# Editing an antibody against a bacterial histidine triad domain protein

A methionine at the very start of the target, a bacterial histidine triad domain protein, lay between the heavy and light chains of the starting antibody Fv. All structures and binding changes described here were predicted by computation, and none was measured in the lab.

Target sequence: MSFTLFEKICAGEIPADIVYQDDQCVCFRDIGPQAPTHLLLVPRKPIPRLSLADEGDAALLGHMMLAAGKIARSLGIDESGFRLVINNGPDAGEAVPHLHMHILAGRKLEWPPG

Starting design: VH: QVQLVQSGAEVKKPGASVKVSCKASGYTFTGYPMNWVRQAPGQGLEWMGEIFFYLGYTYYDEKFQGRVTMTRDTSISTAYMELSRLRSDDTAVYYCAREEYVGPELEEYWGQGTTVTVSS VL: DIQMTQSPSFLSASVGDRVTITCRASQSNIDYFAWYQQKPEKAPKRLIYKASTLDSGVPSRFSGSGSGTEFTLTISSLQPEDFATYYCQQASLKSVTFGQGTKLEIK

Here is the predicted structure of the unmutated complex.
């Protein structure tokens, strides 16, 4: 019946603090940050989760990985370090059924991660 | 399985307000909105608006702007639709509906409907 | 606002017939399109979403096609249980609109 939350954010219908965007993806700040830098990088295409992506998504997924590196350099977190997280399914804490990559930085990140 | 259970039938006088509840069970995702759709007797489906449980963002159809308020309580997985300044042509069945992924499939769930009768 | 116009508004057909219902949108910027079936005294049931994707448990005699401003629901061999009202539905980023409905009666 309706669009996902992240589709609406990507289109500018729900406001977000956008730090990067191009014709394939959008990156914005998480409103409930778990680190001093907590970003969400999402594809404009509403892939529900990583496990449901297909071969036609390979170029998009590769683009997002490179975009994450570019964003990290532009924010000055590439040298100090950052962590990428994709939550897939309930046990991983997926809350929005639209593929998104968390970018976490700005503090010492613990191991194990969860 | 997602299940949507709505509040019971209401009889109201013109000028009053009605607040219909829709409780979701089995729901773990917040990215799809709860939609509200009504149907007057013998008429078609009419979308009223949507609310995201995430931060309570709402979108209302133009026809209801100023009379409808949609809210939610995330602690009990419940959405609400309130319609004010009721008139006789607001007599309808009011449905809540939402989408949810069940495995690879995007399923859609409807509440049982709430009959609201507005009469003098 | 995007207006949705279904045709026909009323259709009488026999068991085994091929039935086609058309929905036309006033604008072509629609990526989300669905078809619904509603039987008397029941909530609507989605049959097809994203114009052509069949919902789970929906018989294969139902199919959807179309893009841009024109969308079509087809029932390839009408069955007695297909007596119902059918609605098209579009979503834009700001709104959801249903067509006025097509009442399908079986002769």
């Amino acid at each position: 019946m309706s669009f996902t939350l992240f589709e609406k954010i990507c289109a500018g219908e729900i406001p977000a603090d956008i730090v990067y965007q191009d014709d394939q993806c959008v990156c914005f700040r998480d409103i409930g940050p778990q680190a001093p830098t907590h970003l969400l990088l999402v594809p404009r295409k509403p892939i529900p989760r990583l496990s449901l992506a297909d071969e036609g998504d390979a170029a998009l997924l590769g683009h997002m990985m490179l975009a994450a590196g570019k964003i990290a350099r532009s924010l000055g977190i590439d040298e100090s370090g950052f962590r990428l997280v994709i939550n897939n399914g309930p046990d991983a804490g997926e809350a929005v059924p639209h593929l998104h990559m968390h970018i976490l930085a700005g503090r010492k990140l613990e191991w194990p991660p969860g | 399985q997602v299940q949507l259970v709505q509040s019971g039938a209401e009889v109201k006088k013109p000028g009053a307000s009605v607040k219909v509840s829709c409780k979701a069970s089995g729901y773990t995702f917040t990215g799809y909105p709860m939609n509200w759709v009504r149907q007057a007797p013998g008429q078609g489906l009419e979308w009223m608006g949507e609310i995201f449980f995430y931060l309570g963002y709402t979108y209302y159809d133009e026809k209801f702007q100023g009379r409808v308020t949609m809210t939610r309580d995330t602690s009990i997985s419940t959405a609400y639709m309130e319609l004010s300044r009721l008139r006789s042509d607001d007599t309808a069945v009011y449905y809540c509906a939402r989408e949810e992924y069940v495995g690879p499939e995007l399923e859609e769930y409807w509440g049982q409907g709430t009959t609201v009768t507005v009469s003098s | 606002d995007i207006q949705m116009t279904q045709s026909p508004s009323f259709l009488s057909a026999s068991v085994g017939d091929r039935v086609t219902i058309t929905c036309r949108a006033s604008q072509s910027n629609i990526d989300y399109f669905a078809w619904y079936q509603q039987k008397p005294e029941k909530a609507p049931k989605r049959l097809i979403y994203k114009a052509s994707t069949l919902d789970s448990g929906v018989p294969s005699r139902f199919s959807g096609s179309g893009s841009g401003t024109e969308f079509t629901l087809t029932i390839s061999s009408l069955q007695p249980e297909d007596f119902a009202t059918y609605y098209c539905q579009q979503a834009s980023l700001k709104s959801v609109t249903f067509g006025q409905g097509t009442k399908l009666e079986i002769k």

Numbering runs sequentially along each chain. Binder residues are marked heavy or light, and unmarked residues belong to the target. Each trial was compared with the parent sequence, the best design up to that point.

## Around the target's N-terminal segment

In trial 1, heavy Y57F in CDR-H2 ranked about level with the parent sequence and was not kept. The tyrosine had only grazed Ile14, whereas phenylalanine lay against Ile14 and Pro15. This extra nonpolar contact brought no net benefit.

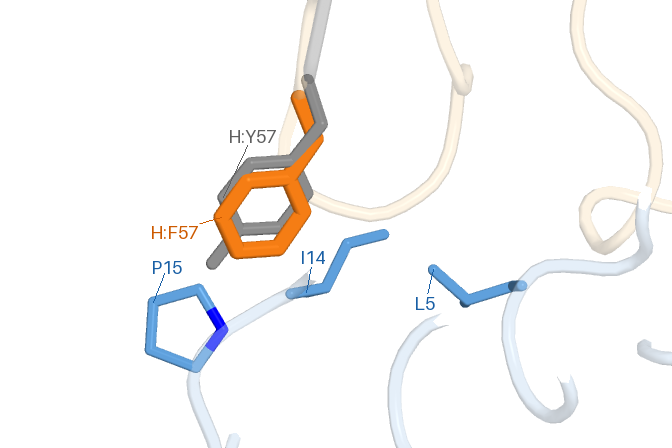
Heavy Y57F is shown near Leu5, Ile14 and Pro15, with the old side chain gray, the new one orange and target residues blue. Dashes in these pictures mark polar contacts in a single prediction; the description keeps to bonds found in a majority of the models.

Trial 2 combined heavy E50D in CDR-H2 with heavy E99T in CDR-H3, and the calculation disfavored it. Aspartate preserved the salt bridge to Lys8, but threonine gave up the glutamate's packing against Met1 and its hydrogen bond to that residue's backbone. Light Gln89 also lost its bond to Met1. A looser hold on the terminus may explain the result, though neither edit was tested alone.

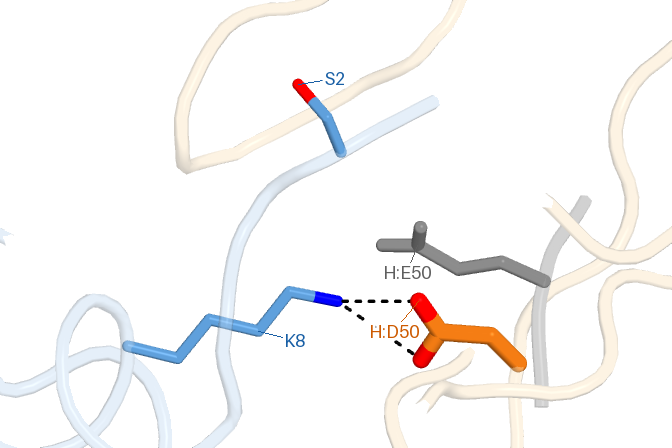
Heavy E50D is shown with Ser2 and Lys8.

Light K94R in CDR-L3, trial 3, left the ranking essentially unchanged and was dropped. Arginine kept the contact with Glu13 and added a salt bridge, while light Val96 lost contact with Met1.

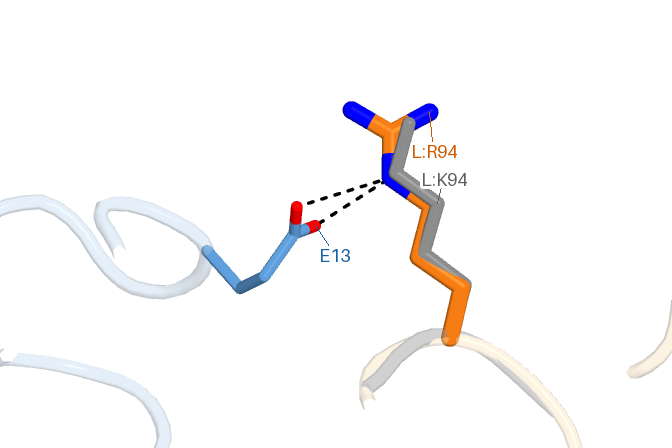
Light K94R is shown beside Glu13.

Trial 4, heavy L55V in CDR-H2, made no appreciable difference, so the leucine stayed. It had rested on Ile31, and valine reached both Ile31 and Leu5. Either aliphatic side chain seemed to suit this hydrophobic patch.

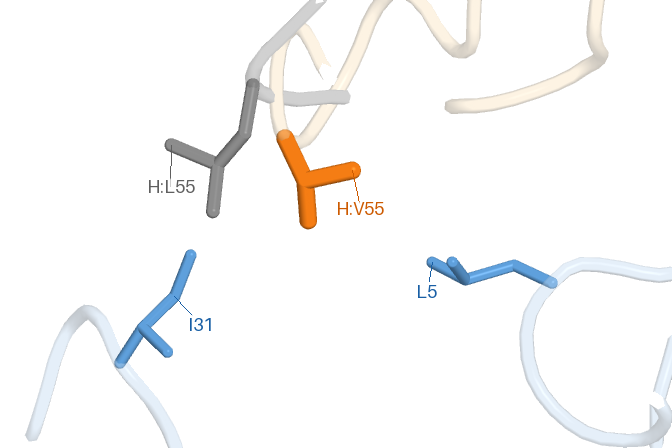
Heavy L55V is shown with Leu5 and Ile31.

## The surface around Arg49 and Leu52

Heavy P104Y in CDR-H3 ranked about the same in trial 5 and was not retained. Proline had brushed Leu52, and the larger tyrosine made fuller contact without evident gain.

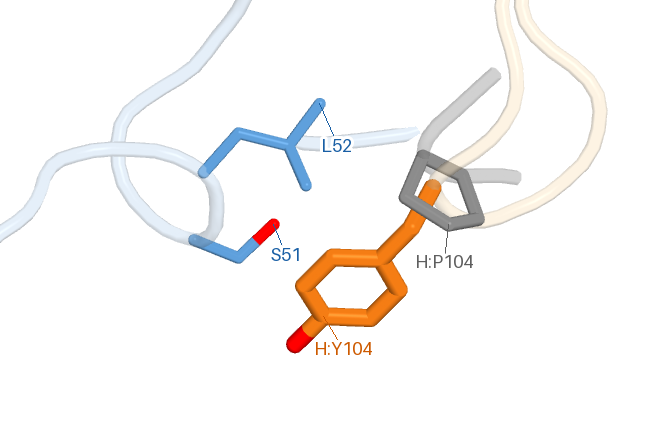
Heavy P104Y is shown with Ser51 and Leu52.

In trial 6, heavy Y101F in CDR-H3 was neither favored nor disfavored, and the tyrosine remained. Both rings lay against Pro48 and Leu52, with phenylalanine also meeting Arg49 and Pro97. The hydroxyl therefore appeared dispensable.

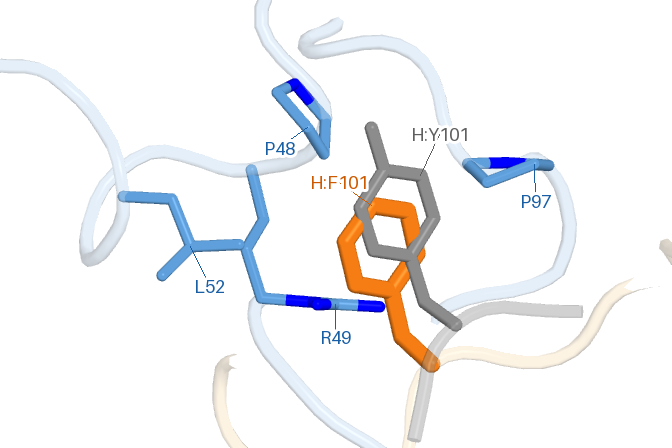
Heavy Y101F is shown among Pro48, Arg49, Leu52 and Pro97.

Trial 7 paired heavy F29Y in CDR-H1 with heavy L55N and roughly matched the parent sequence, which stood. Where phenylalanine had made no consistent contact, tyrosine hydrogen-bonded to Arg49 and touched Glu94, Ala95 and Pro97. The polar asparagine, however, only skimmed the patch where leucine had met Ile31. A gain and a loss may have cancelled.

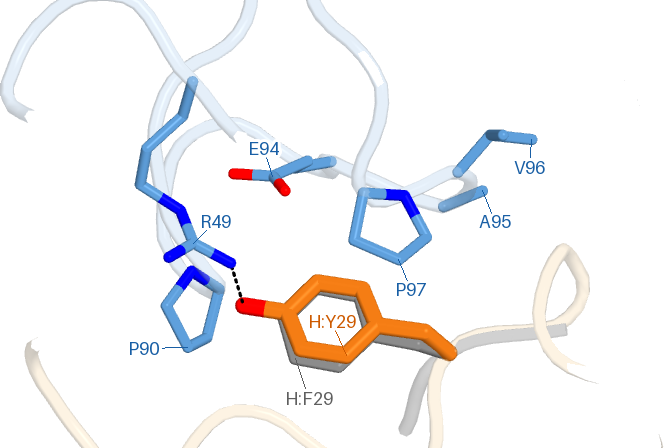
Heavy F29Y is shown with Arg49, Pro90, Glu94, Ala95, Val96 and Pro97.

## Phe3, Lys8 and the Glu94 loop

Heavy E50I ranked better in trial 8 and entered the parent sequence. It exchanged the salt bridge to Lys8 for packing against Phe3. Heavy Trp47, heavy Phe52 and heavy Tyr59 also gathered around that ring, as light Ala91 and light Leu93 released it. Burying a charge is costly, so a hydrophobic side chain may have suited these aromatic surroundings better than even a paired carboxylate.

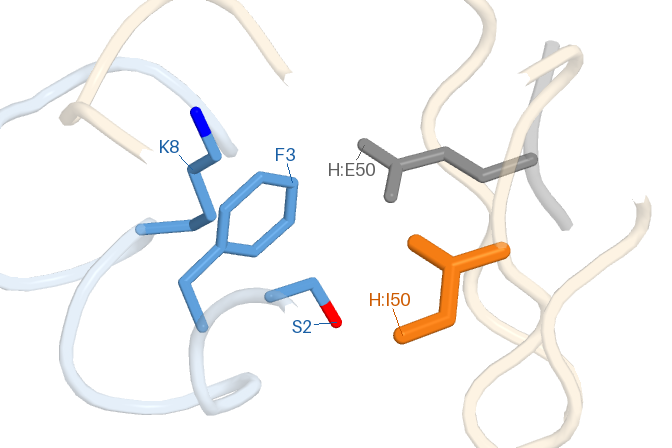
Heavy E50I is shown with Ser2, Phe3 and Lys8.

Trial 9 made heavy F29Y alone, which the calculation favored, and the edit was carried forward. Unlike the disengaged phenylalanine, tyrosine lay against Pro90 and Glu94 and hydrogen-bonded to the latter's side chain and backbone. Its hydroxyl plausibly gave the ring a polar anchor. The contrast with trial 7 could reflect either the retained heavy Leu55 or the new heavy Ile50.

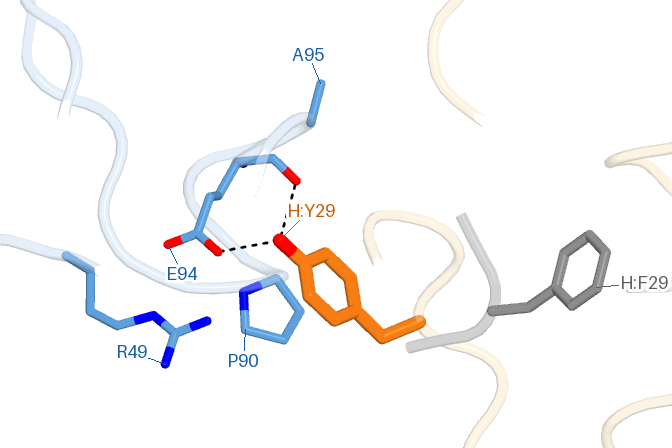
Heavy F29Y is shown with Arg49, Pro90, Glu94 and Ala95, the old binder superimposed on the new pose.

Heavy I50E with heavy L55D, trial 10, ranked worse. Glutamate traded Phe3 for the earlier salt bridge to Lys8, and aspartate met Leu5 where leucine had met Ile31. Heavy Tyr29 switched its hydrogen bonding from Glu94 to Arg49. Undoing trial 8 probably contributed, and placing a charge beside hydrophobic residues may have too.

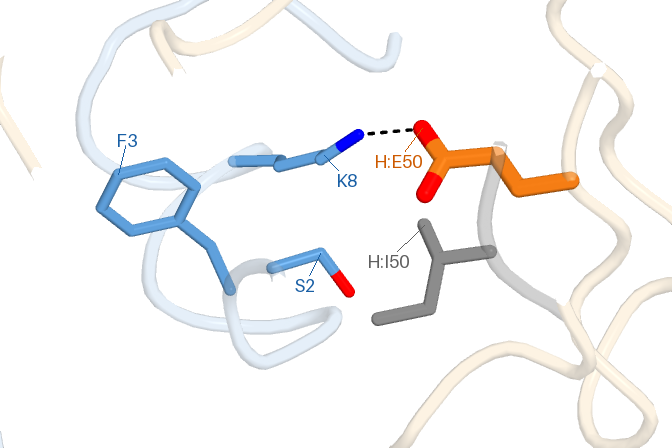
Heavy I50E is shown with Ser2, Phe3 and Lys8.

## The cleft between the heavy and light chains

In trial 11, light Q89V and light L93Q, both in CDR-L3, were disfavored. The new glutamine kept leucine's contact with Ala11 and its main-chain hydrogen bond to Lys8. Valine, shorter and nonpolar, lost the bond that light Gln89 had made to the Met1 backbone and scarcely reached that residue. As in trial 2, weakened contact with the terminus was a plausible cause.

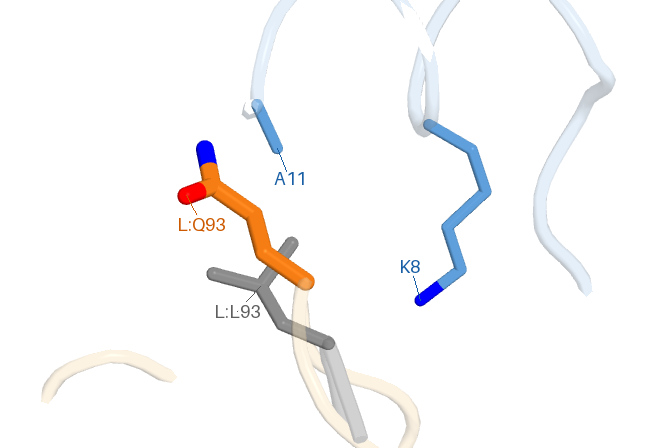
Light L93Q is shown with Lys8 and Ala11.

Trial 12 joined heavy Y27S in CDR-H1 to heavy I50W and ranked far worse. Heavy position 27 made no lasting target contact before or after. Tryptophan lay against Lys8 instead of Phe3, heavy Trp47 also lost Phe3, and heavy Tyr29 lost its bonds to Glu94. The indole may have been too bulky, although an effect of serine on loop shape could not be excluded.

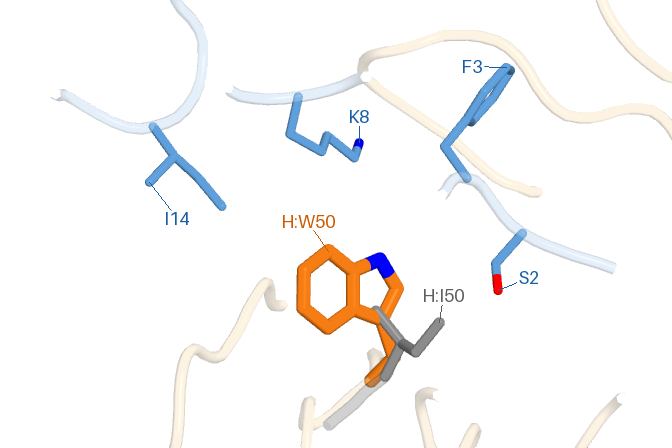
Heavy I50W is shown with Ser2, Phe3, Lys8 and Ile14.

Heavy F52L in CDR-H2 and heavy A97H in CDR-H3, trial 13, were strongly disfavored by the calculation. Phenylalanine had spanned Phe3, Thr4 and Leu5, but leucine held only Leu5. Histidine pressed against Met1, which alanine had hardly reached, and heavy Asn35 lost a hydrogen bond to Ser2. Loss of the broad aromatic face, crowding near the terminus, or both could have been responsible.

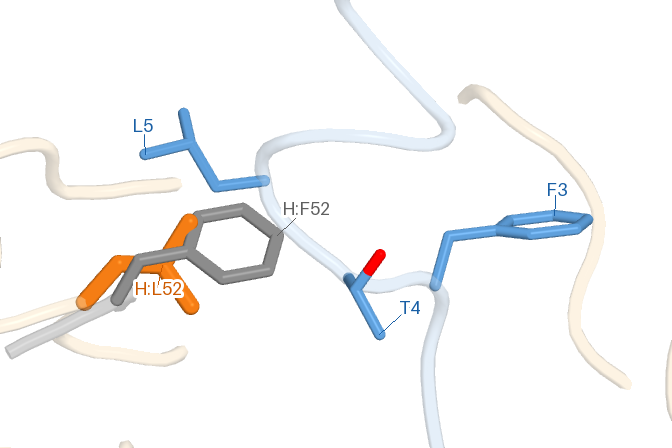
Heavy F52L is shown with Phe3, Thr4 and Leu5.

Trial 14, heavy A97V with heavy Y101W, ranked on a par with the parent sequence and was set aside. Valine made fuller contact with Met1 than alanine had, and tryptophan covered Pro48 and Leu52 just as tyrosine did. Together with trial 6, this suggested that heavy position 101 accepted various aromatic rings.

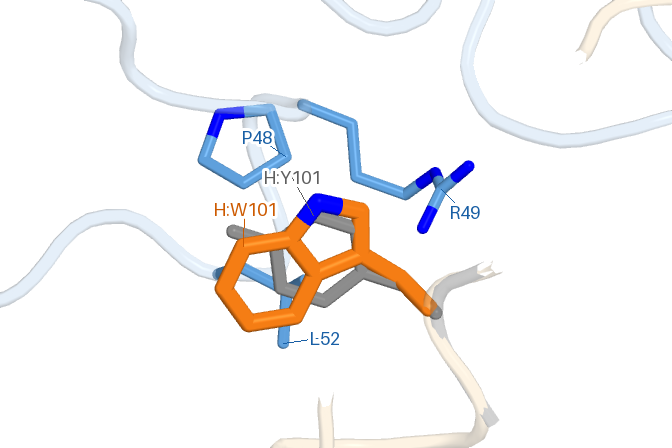
Heavy Y101W is shown with Pro48, Arg49 and Leu52.

## Across CDR-L3, CDR-H1 and CDR-H2

In trial 15, heavy L55A and light A91S in CDR-L3 were favored, and both were kept. Heavy Ala55 still touched Ile31. Light Ala91 had rested on Ser2, whereas serine hydrogen-bonded to the Met1 backbone and contacted Phe3. Heavy Tyr29 meanwhile exchanged its bonds to Glu94 for one to Arg49. A small hydroxyl group could suit the terminal backbone, but the trial did not separate the two edits.

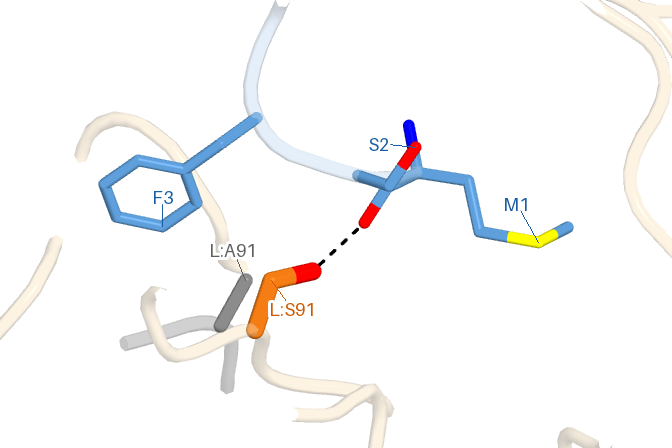
Light A91S is shown with Met1, Ser2 and Phe3.

Heavy P33D in CDR-H1 and heavy T58A in CDR-H2 ranked better in trial 16 and joined the parent sequence. Neither original residue had engaged the target consistently. Afterward, aspartate merely grazed Pro97 and alanine remained uninvolved. The contacts did not explain this improvement.

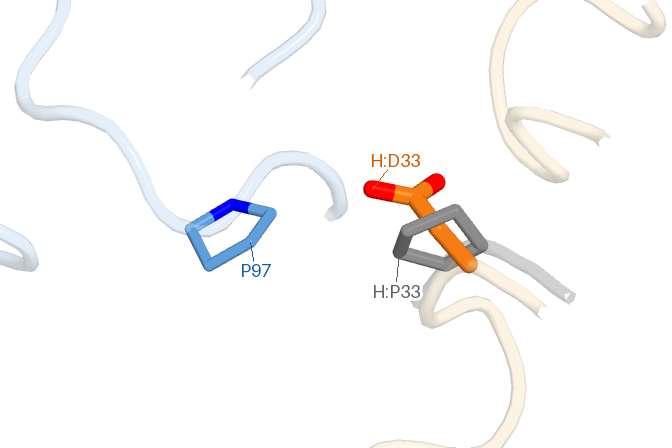
Heavy P33D is shown near Pro97.

Trial 17 combined heavy T28S in CDR-H1 with light L93M, ranked about the same, and was not adopted. Serine met Pro90 as threonine had. Methionine kept leucine's contacts with Phe3, Lys8 and Ala11, including the main-chain bond, and also reached Glu13. Both edits largely conserved the existing chemistry.

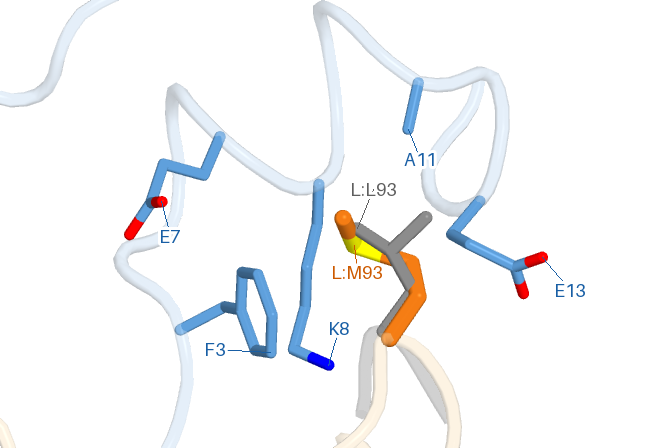
Light L93M is shown with Phe3, Glu7, Lys8, Ala11 and Glu13.

## The whole interface

The best design came from trial 16. It carried heavy F29Y, P33D, E50I, L55A and T58A, together with light A91S. It ranked far better than the starting design, and its interface was predicted with confidence.

Final design: VH: QVQLVQSGAEVKKPGASVKVSCKASGYTYTGYDMNWVRQAPGQGLEWMGIIFFYAGYAYYDEKFQGRVTMTRDTSISTAYMELSRLRSDDTAVYYCAREEYVGPELEEYWGQGTTVTVSS VL: DIQMTQSPSFLSASVGDRVTITCRASQSNIDYFAWYQQKPEKAPKRLIYKASTLDSGVPSRFSGSGSGTEFTLTISSLQPEDFATYYCQQSSLKSVTFGQGTKLEIK

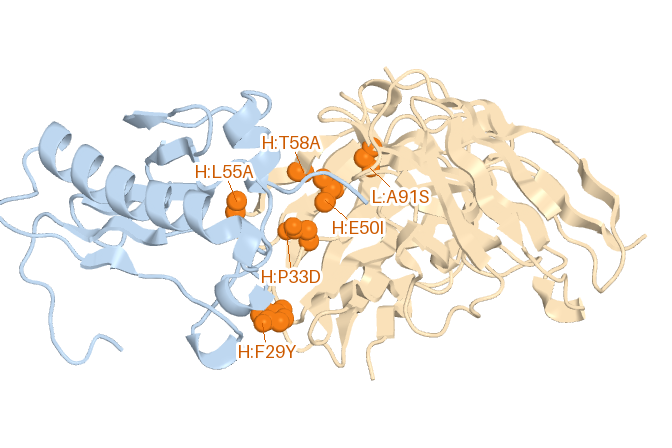
The final complex is shown with the target pale blue, the binder pale orange and side chains that differ from the start as orange spheres.

The predictions favored a binder that enclosed Met1 and offered hydrogen bonds to its backbone. Heavy Asn35, heavy Trp110 and light Val96 supplied the enclosure, while heavy Glu99 and light Ser91 supplied the bonds. From Phe3 to Ile14, the interface rested mainly on aromatic and aliphatic side chains: heavy Phe52, heavy Tyr59, light Tyr32 and light Leu93. Isoleucine was preferred to glutamate at heavy position 50, although its contact with Phe3 did not persist in the final model.

Across the rest of the site, the calculation favored tyrosine at heavy position 29, within reach of Arg49 and Glu94, to which heavy Tyr32 also hydrogen-bonded. Heavy Tyr54 bonded to Asp30 and covered Ala95 and Val96. Every aromatic tried at heavy position 101 was tolerated against Pro48 and Leu52, and small or medium aliphatic residues suited heavy position 55.

The changes to avoid were all inferred from paired edits: acidic or very bulky residues at heavy position 50, loss of the ring at heavy position 52, and shorter side chains at heavy position 99 or light position 89 that let go of Met1. Extra contact with Pro15, Glu13 or Leu52 was not enough to improve predicted binding.